# Fitting an antibody to a DUF433 protein

The target, a bacterial DUF433 domain-containing protein, posed a mixed chemical problem. Its site set positively charged side chains beside a hydrophobic stretch of proline and leucine, with backbone groups exposed along its loops. An antibody had to cover the greasy surface without leaving polar groups stranded.

Target sequence: MDHSTSKELMRRITHSPGKMAGRPTIRGLRFPVADVLELLASGMSTEHILIQHPLLEREDITAALFYAALVMKGKDY

Starting antibody Fv, heavy and light chains: VH: EVQLQESGPGLVKPGGSLSLSCAASGFTLSEFLNSWVRQTPERGLEWVAYIKDGEGISYAPSTVKGRFTVSRDNAKNTLYLQMNSLTSEDTAVYYCAALSLTHPGGFLYWGQGTLVTVSS VL: DIQMTQSPASLSASVGDRVTITCRASENVNYLLAWYQQKPGKSPKLLVYNADDLLEGVPSRFSGSGSGTDFSLTISSLQPEDFATYYCQHLFSSPATFGSGTKLEIK

The two are predicted to dock like this:
Amino acid sequence: MDHSTSKELMRRITHSPGKMAGRPTIRGLRFPVADVLELLASGMSTEHILIQHPLLEREDITAALFYAALVMKGKDY
Amino acid sequence: EVQLQESGPGLVKPGGSLSLSCAASGFTLSEFLNSWVRQTPERGLEWVAYIKDGEGISYAPSTVKGRFTVSRDNAKNTLYLQMNSLTSEDTAVYYCAALSLTHPGGFLYWGQGTLVTVSS
Amino acid sequence: DIQMTQSPASLSASVGDRVTITCRASENVNYLLAWYQQKPGKSPKLLVYNADDLLEGVPSRFSGSGSGTDFSLTISSLQPEDFATYYCQHLFSSPATFGSGTKLEIK
């Protein structure tokens, strides 16, 4: 993934101080990144997640995964 | 100027079919979730279909599943609802509605609504 | 499907009153709840999204609150133009169901 694509993707990750305990969320929605990761971990396919969660977009799922990878590398977003 | 405009009112007999259209201007439908919502005095507002992610993801609740199909023509920036096997319970005002990136947690854009009557 | 129980079904109040309308979800919808105003013959208008984020241009007398299963819309000082029916909607999962509505009448 090139730098310009990853920067655009990471704009989907939002932080709202004082709300959601500062947890990262999707696009200003009160939908935590962690909840997206839990849907994937439960074994749901990307297609099923998108059908069942109307406010999520395909790139949000990619953004959640990439954000988690950056955090595991010790980078802040 | 953002607008959504549904096709004009329709009258159809039970068991029949009808296709609704909704033309959008001032924004690109394919960038957002687009939805059909119907309303009756007895049942209020009911979300009956949506489409997103190009045209790869669509949904209809069990009340209309298999009978209603949502689609979109991106070149015409127009949303469609194909309704088949209609009954009198499908009589309603039908709205098209769309999310917006600036307010992603609610339907900001609504058409004026179009009446569909299913009657003998 | 998640059911949205909205109450009261109707209410009457005077100009200047503080009015609160409630919405209860049958399952946790986190903060993914919107409020709409609808006047007779018109389409719904978004007032609040994310449970408590007020849409720009909506008067500050409107506010939303709550999370999980219990939500409220409050009008702090009722105005004559606030006569309408108010609907909540969760957007957590498919289908994104609406409440049955609250008809607000001004005395």
């Amino acid at each position: 993934m090139d730098h310009s694509t990853s920067k655009e993707l990471m704009r989907r990750i939002t932080h709202s101080p004082g709300k959601m305990a500062g947890r990262p969320t999707i696009r200003g929605l009160r939908f935590p990144v962690a909840d997206v990761l839990e849907l994937l971990a439960s074994g749901m396919s990307t297609e099923h997640i998108l059908i069942q969660h109307p406010l999520l977009e395909r790139e949000d799922i990619t953004a959640a995964l990439f954000y988690a990878a950056l955090v595991m590398k010790g980078k802040d977003y | 100027e953002v607008q959504l405009q549904e096709s004009g009112p329709g009258l159809v007999k039970p068991g029949g079919s009808l296709s609704l259209s909704c033309a959008a201007s001032g924004f690109t439908l394919s960038e957002f979730l687009n939805s059909w919502v119907r309303q009756t005095p007895e049942r209020g507002l009911e979300w009956v279909a949506y489409i997103k992610d190009g045209e790869g993801i669509s949904y209809a609740p069990s009340t209309v599943k298999g009978r209603f199909t949502v689609s979109r023509d991106n070149a015409k920036n127009t949303l469609y609802l194909q309704m088949n096997s209609l009954t009198s319970e499908d009589t309603a005002v039908y709205y098209c509605a769309a999310l917006s990136l600036t307010h992603p947690g609610g339907f900001l854009y609504w058409g004026q609504g179009t009446l569909v009557t299913v009657s003998s | 499907d998640i059911q949205m129980t909205q109450s009261p079904a109707s209410l009457s109040a005077s100009v200047g009153d503080r009015v609160t309308i409630t919405c209860r979800a049958s399952e946790n919808v986190n903060y993914l709840l919107a409020w709409y105003q609808q006047k007779p013959g018109k389409s719904p208008k978004l007032l609040v999204y994310n449970a408590d984020d007020l849409l720009e241009g909506v008067p500050s007398r409107f506010s939303g609150s709550g999370s999980g299963t219990d939500f409220s819309l409050t009008i702090s000082s009722l105005q004559p133009e606030d006569f309408a029916t108010y609907y909540c909607q969760h957007l957590f999962s498919s289908p994104a169901t609406f409440g049955s509505g609250t008809k607000l009448e001004i005395k």

Residues are numbered sequentially along each chain, not by an antibody convention. All structures were predicted, and every binding verdict came from scoring those models rather than from experiment. Each mutant was compared with the running best, initially the starting antibody.

## 1. Heavy-chain 58 and light-chain 53

The first mutant had phenylalanine in place of heavy-chain Ser58, which grazed target Ile51, and glutamine in place of light-chain Asp53, which formed salt bridges with target Lys19 and Arg30.

The pair was predicted to destabilize the complex greatly. Phenylalanine found no lasting partner, and glutamine only brushed the basic residues. Losing the negative charge probably contributed.

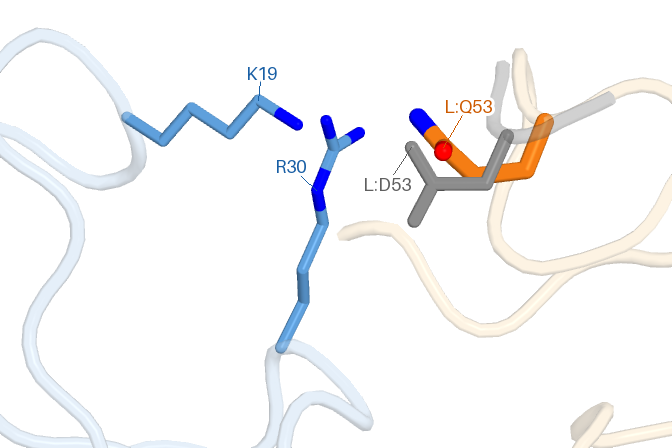
Glutamine in place of light-chain Asp53 near target Lys19 and Arg30, with the old side chain gray, the new orange and target residues blue. Here and below, any dashes link polar atoms that lie close in one sampled model; some don't hold up in repeat predictions, and the text doesn't count them.

## 2. Heavy-chain 52 and light-chain 50

Tyrosine went in place of heavy-chain Lys52, and tryptophan in place of light-chain Asn50. The lysine had hydrogen-bonded to the target backbone at Leu50, His53, Pro54 and Leu56, the asparagine at Gly28 and Arg30.

Severe destabilization was predicted. The mutant could not be placed reliably, so its contacts were unknown. Bulky rings may have been poor substitutes for these backbone-binding groups.

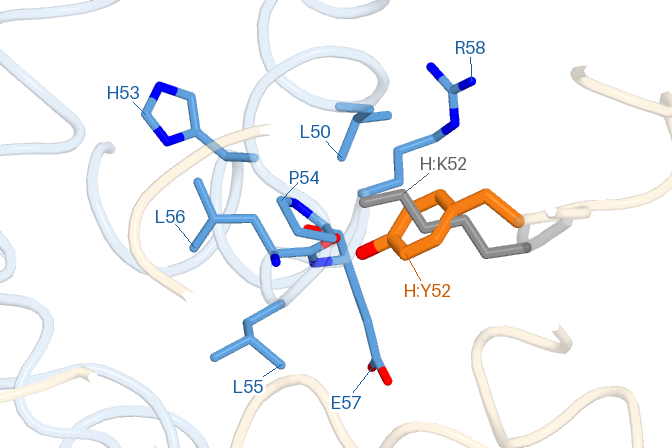
Tyrosine in place of heavy-chain Lys52, overlaid on the earlier pose, with target Leu50 and His53 through Arg58.

## 3. Light-chain 94 and 96

In light-chain CDR3, this mutant carried valine in place of Ser94 and tryptophan in place of Ala96. Serine had hydrogen-bonded to the backbone of target Ile51 and Gln52, while alanine made no consistent contact.

These swaps were predicted to stabilize the complex, giving a new running best. Valine kept the backbone-to-backbone bond with Gln52 and reached target Pro54, and tryptophan covered Pro54 and Leu55. Burying this hydrophobic patch likely outweighed the hydrogen bonds lost by the serine and heavy-chain Lys52.

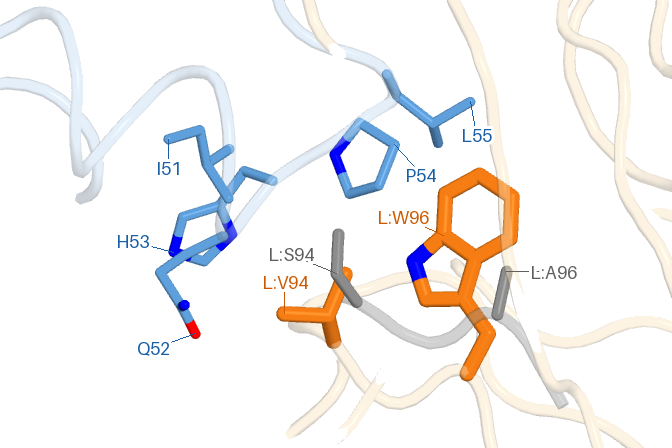
Valine and tryptophan in place of light-chain Ser94 and Ala96, beside target Gln52, Pro54 and Leu55.

## 4. Light-chain 31 and 93

Next came glutamate in place of light-chain Tyr31, which rested against target Met20 and Arg30, and threonine in place of light-chain Ser93, which skimmed target Gln52 and His53.

The model predicted a more stable complex, and both swaps joined the running best. Glutamate preserved the tyrosine's contacts and added a salt bridge to Arg30, while threonine hydrogen-bonded to Gln52. Either could have helped.

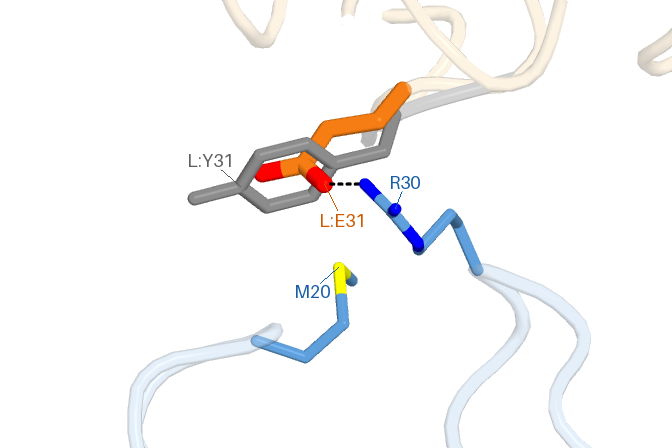
Glutamate in place of light-chain Tyr31, with target Met20 and Arg30.

## 5. Heavy-chain 104 and light-chain 50 and 96

This mutant combined phenylalanine in place of heavy-chain Pro104, tryptophan in place of light-chain Asn50 and glutamate in place of light-chain Trp96. On the target, the proline had touched Leu29 and Leu55, the asparagine Arg30, and Trp96 both Pro54 and Leu55.

Predicted stability fell sharply. The new tryptophan lay along target Gly28 through Arg30, but phenylalanine disengaged and glutamate reached only Pro54. Uncovering Leu55 and putting a charge against hydrophobic surface were plausible costs.

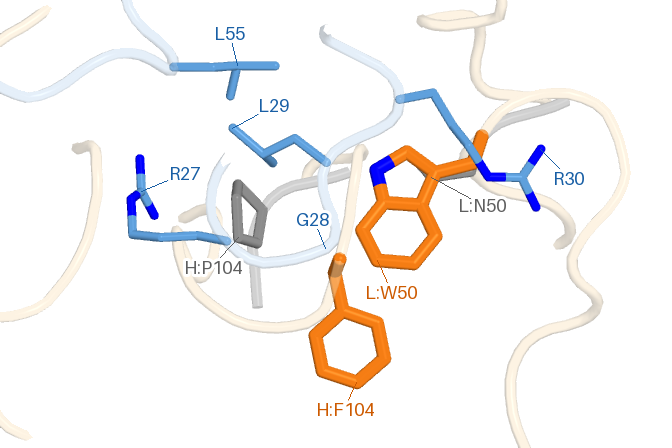
Tryptophan in place of light-chain Asn50 and phenylalanine in place of heavy-chain Pro104, near target Leu29, Arg30 and Leu55.

## 6. Heavy-chain 50, 59 and 99

The heavy chain received isoleucine in place of Tyr50, alanine in place of Tyr59 and tryptophan in place of Leu99. Tyr50 had bonded to the backbone of target Ile51 and leaned on Pro54. Tyr59 had contacted Ile51, and Leu99 target Leu55.

Together they were predicted to destabilize the complex. Contacts with Pro54 and Leu55 survived, but isoleucine lacked the bonding hydroxyl and alanine scarcely reached Ile51. The looser hold on Ile51 may explain the decline.

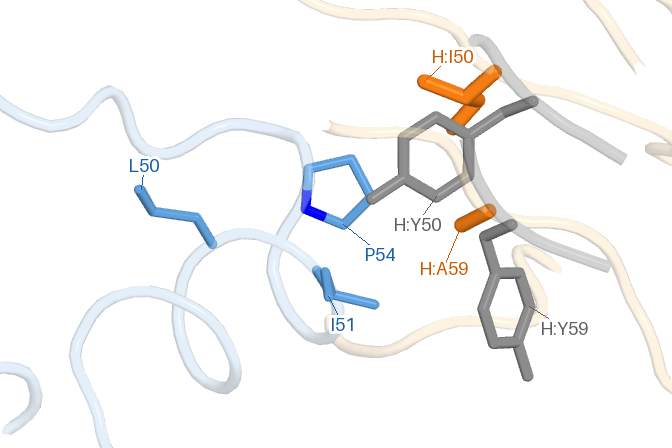
Isoleucine and alanine in place of heavy-chain Tyr50 and Tyr59, with target Leu50, Ile51 and Pro54.

## 7. Light-chain 50 and 94

Glutamate was tried in place of light-chain Asn50, whose backbone bonded to target Arg30, with leucine in place of light-chain Val94, which met target Gln52 and Pro54.

The complex was predicted to lose stability. Both positions kept their contacts, and glutamate added a bond to Arg30's backbone, but light-chain Thr93 lost its bonds to Gln52. The contacts offered no clear explanation.

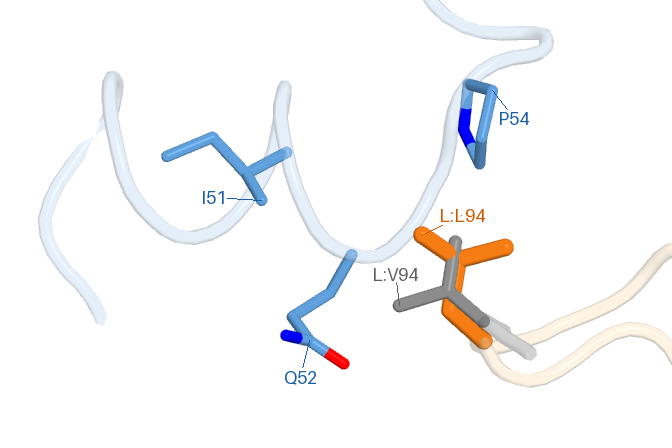
Leucine in place of light-chain Val94, beside target Ile51, Gln52 and Pro54.

## 8. Heavy-chain 52 and 57

Heavy-chain CDR2 took tyrosine in place of Lys52, then bonded to the backbone of target Pro54 and Leu56, and valine in place of Ile57, which lay against target Leu50 and Ile51.

The prediction was for destabilization. Tyrosine bonded to target Glu57 instead, and the shorter valine fell out of contact. Lysine's ammonium group, able to serve several carbonyls at once, was probably hard to replace.

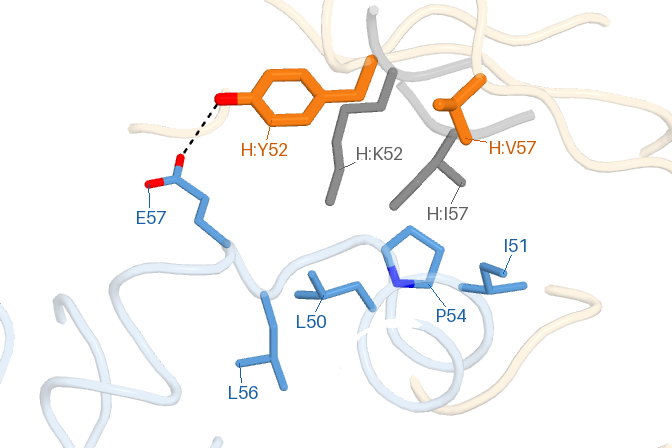
Tyrosine and valine in place of heavy-chain Lys52 and Ile57, with target Leu50, Ile51, Pro54, Leu56 and Glu57.

## 9. Heavy-chain 50 and light-chain 32

Here tryptophan stood in place of heavy-chain Tyr50, the partner of target Ile51 and Pro54, and arginine in place of light-chain Leu32, which touched target Arg30 and Leu55.

This mutant was predicted to destabilize the complex. Tryptophan covered Pro54 without bonding to Ile51. The arginine met target Arg30 and Phe31, where like charges may have repelled.

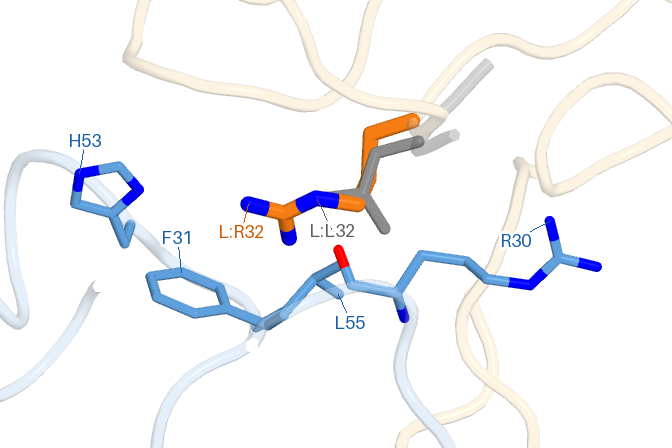
Arginine in place of light-chain Leu32, near target Arg30, Phe31 and Leu55.

## 10. Light-chain 31 and 93

The swaps were aspartate in place of light-chain Glu31, salt-bridged to target Arg30, and histidine in place of light-chain Thr93, hydrogen-bonded to target Gln52.

Predicted stability was essentially unchanged, and the running best stood. Aspartate kept the salt bridge, while histidine traded the Gln52 bonds for contact with target His53. This suggested that either acid would serve and that those bonds were replaceable.

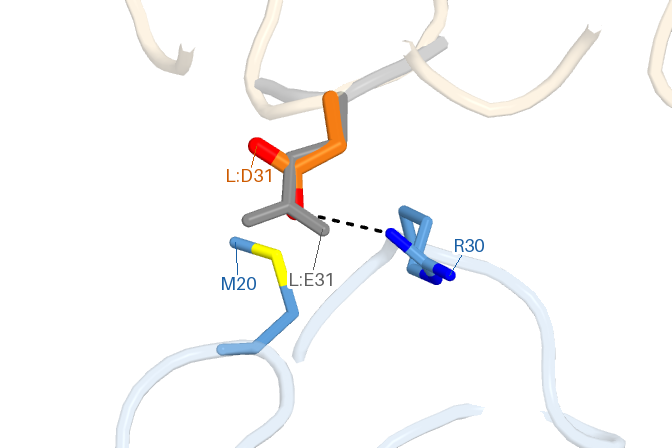
Aspartate in place of light-chain Glu31, with target Met20 and Arg30.

## 11. Heavy-chain 50 and light-chain 32

Lysine in place of heavy-chain Tyr50 was paired with alanine in place of light-chain Leu32. The tyrosine had engaged target Ile51 and Pro54, the leucine target Arg30 and Leu55.

A large loss of stability was predicted. Lysine touched Pro54 but missed the Ile51 bond, and alanine made no sustained contact. Both parts of the site had apparently lost support.

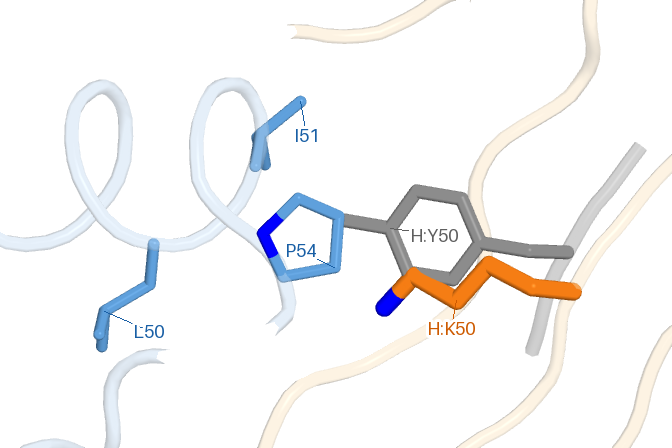
Lysine in place of heavy-chain Tyr50, beside target Leu50, Ile51 and Pro54.

## 12. Heavy-chain 33 and light-chain 31 and 50

This mutant had glycine in place of heavy-chain Leu33, which contacted target Pro54. It also had tryptophan in place of light-chain Glu31 and tyrosine in place of light-chain Asn50, both partners of target Arg30.

The combination was predicted to destabilize the complex strongly. Tyrosine spread along target Gly28 through Arg30, but tryptophan could form no salt bridge and glycine withdrew from Pro54. Those losses likely exceeded any benefit from added aromatic surface.

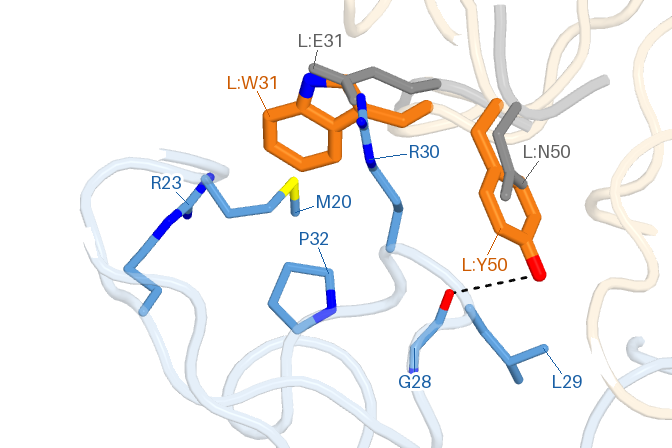
Tyrosine and tryptophan in place of light-chain Asn50 and Glu31, near target Met20, Gly28, Leu29 and Arg30.

## 13. Heavy-chain 55 and light-chain 31

Tryptophan went in place of heavy-chain Glu55, which sat near the like charge of target Glu59, and tyrosine in place of light-chain Glu31, which paired with target Arg30.

The result was a predicted drop in stability. Tryptophan found nothing to hold, and tyrosine touched target Met20 and Arg30 without a salt bridge. Any relief from repulsion seemed too small to compensate.

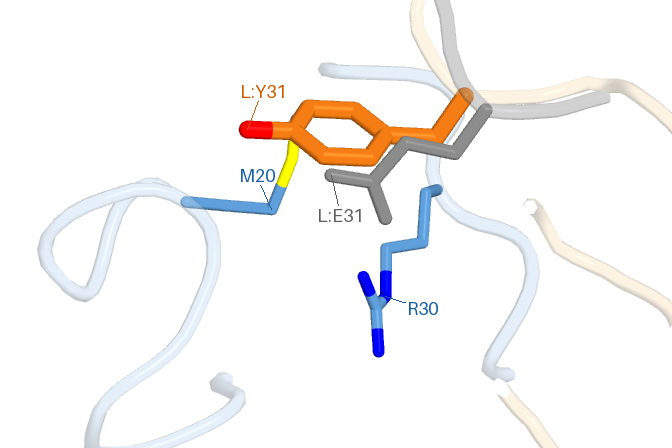
Tyrosine in place of light-chain Glu31, with target Met20 and Arg30.

## 14. Heavy-chain 57 and light-chain 32 and 92

The swaps were phenylalanine in place of heavy-chain Ile57, aspartate in place of light-chain Leu32 and tyrosine in place of light-chain Phe92. The old residues had touched, respectively, target Leu50 and Ile51, Arg30 and Leu55, and Phe31 and His53.

They were predicted to leave the complex less stable. Tyrosine kept its partners, but the new phenylalanine lost Leu50, and aspartate only grazed Arg30. Burying an unpaired acid may have been costly.

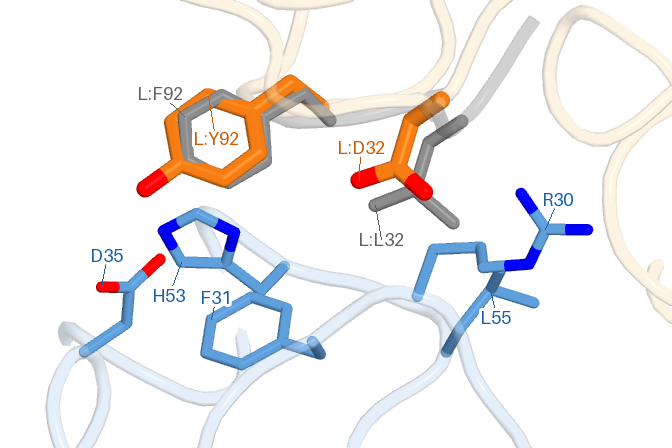
Tyrosine and aspartate in place of light-chain Phe92 and Leu32, near target Arg30, Phe31, His53 and Leu55.

## 15. Heavy-chain 101 and light-chain 30 and 32

Threonine in place of heavy-chain Leu101 accompanied tyrosine in place of light-chain Asn30 and asparagine in place of light-chain Leu32. On the target, Leu101 had brushed Arg27 and Glu57, Asn30 had touched Met20 and bonded to Arg30 and Asp35, and Leu32 had met Arg30 and Leu55.

The set was predicted to stabilize the complex and became the running best. Tyrosine still bonded to Asp35 while covering Met20 and Pro32, and the new asparagine bonded to Arg30's backbone. Threonine made no regular contact. Broader coverage with a well-placed amide probably helped, though no swap was isolated.

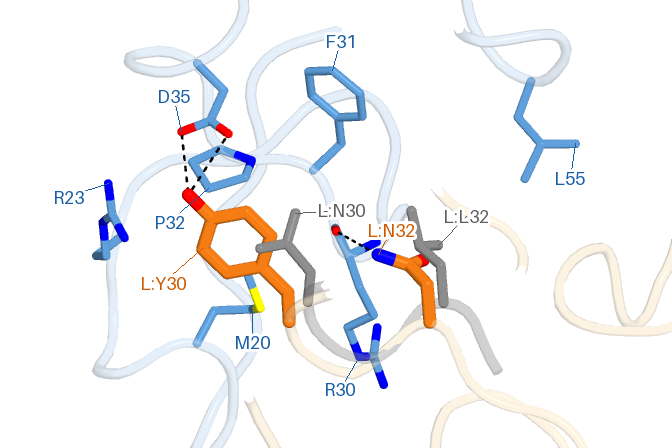
Tyrosine and asparagine in place of light-chain Asn30 and Leu32, with target Met20, Arg30, Pro32 and Asp35.

## 16. Heavy-chain 50 and light-chain 31

Alanine went in place of heavy-chain Tyr50, which held target Ile51 and Pro54, and tyrosine in place of light-chain Glu31, which now touched target Lys19, bonded to Met20's backbone and paired with Arg30.

These swaps were predicted to destabilize the complex substantially. Alanine lost contact, tyrosine kept neither polar interaction, and neighboring light-chain Tyr30 lost target Met20, Pro32 and Asp35. The disruption appeared to spread along the loop.

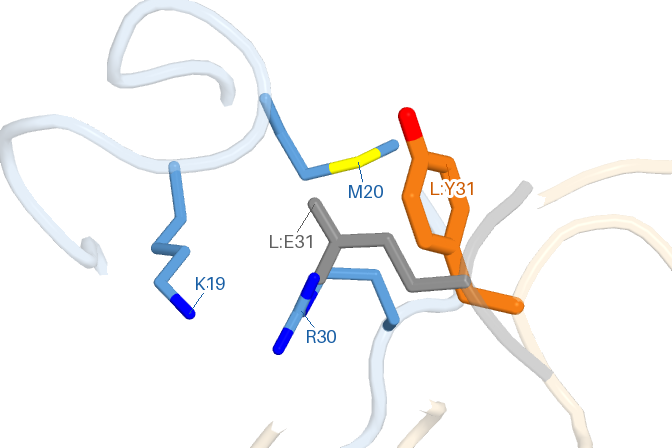
Tyrosine in place of light-chain Glu31, beside target Lys19, Met20 and Arg30.

## What the predictions favored

Mutant 15 was the best overall, with a confidently modelled interface and far greater predicted stability than the start. It carried heavy-chain Thr101 and light-chain Tyr30, Glu31, Asn32, Thr93, Val94 and Trp96.

Final sequences: VH: EVQLQESGPGLVKPGGSLSLSCAASGFTLSEFLNSWVRQTPERGLEWVAYIKDGEGISYAPSTVKGRFTVSRDNAKNTLYLQMNSLTSEDTAVYYCAALSTTHPGGFLYWGQGTLVTVSS VL: DIQMTQSPASLSASVGDRVTITCRASENVYENLAWYQQKPGKSPKLLVYNADDLLEGVPSRFSGSGSGTDFSLTISSLQPEDFATYYCQHLFTVPWTFGSGTKLEIK

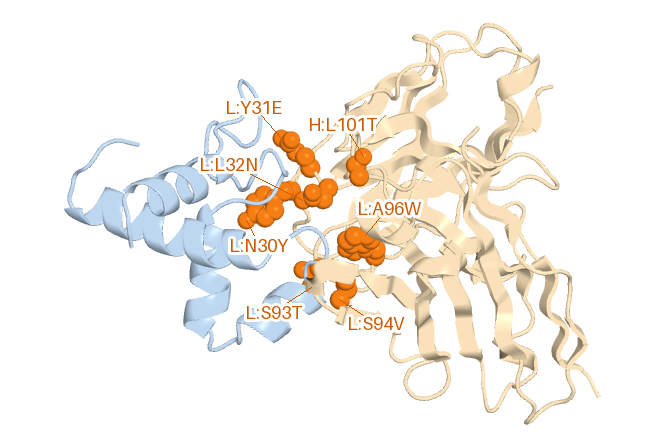
The final complex, with the target pale blue, the antibody pale orange and side chains differing from the start as orange spheres.

Because swaps always came in groups, preferences at single positions remained inferences. Around target Pro54 and Leu55, the predictions favored hydrophobic cover from light-chain Val94 and Trp96 and heavy-chain Leu33 and Leu99, with heavy-chain Ile57 against target Leu50 and Ile51. The nearby target backbone suited hydrogen-bond donors, namely heavy-chain Tyr50 and Lys52.

Around target Lys19 and Arg30, they favored acids at light-chain 31, 52 and 53, a neutral amide at light-chain 32, and light-chain Tyr30 reaching target Pro32 and Asp35.

They disfavored mutants that removed those acids or donors, shrank the hydrophobic cover, put a charge at light-chain 32 or 96, or enlarged light-chain Asn50.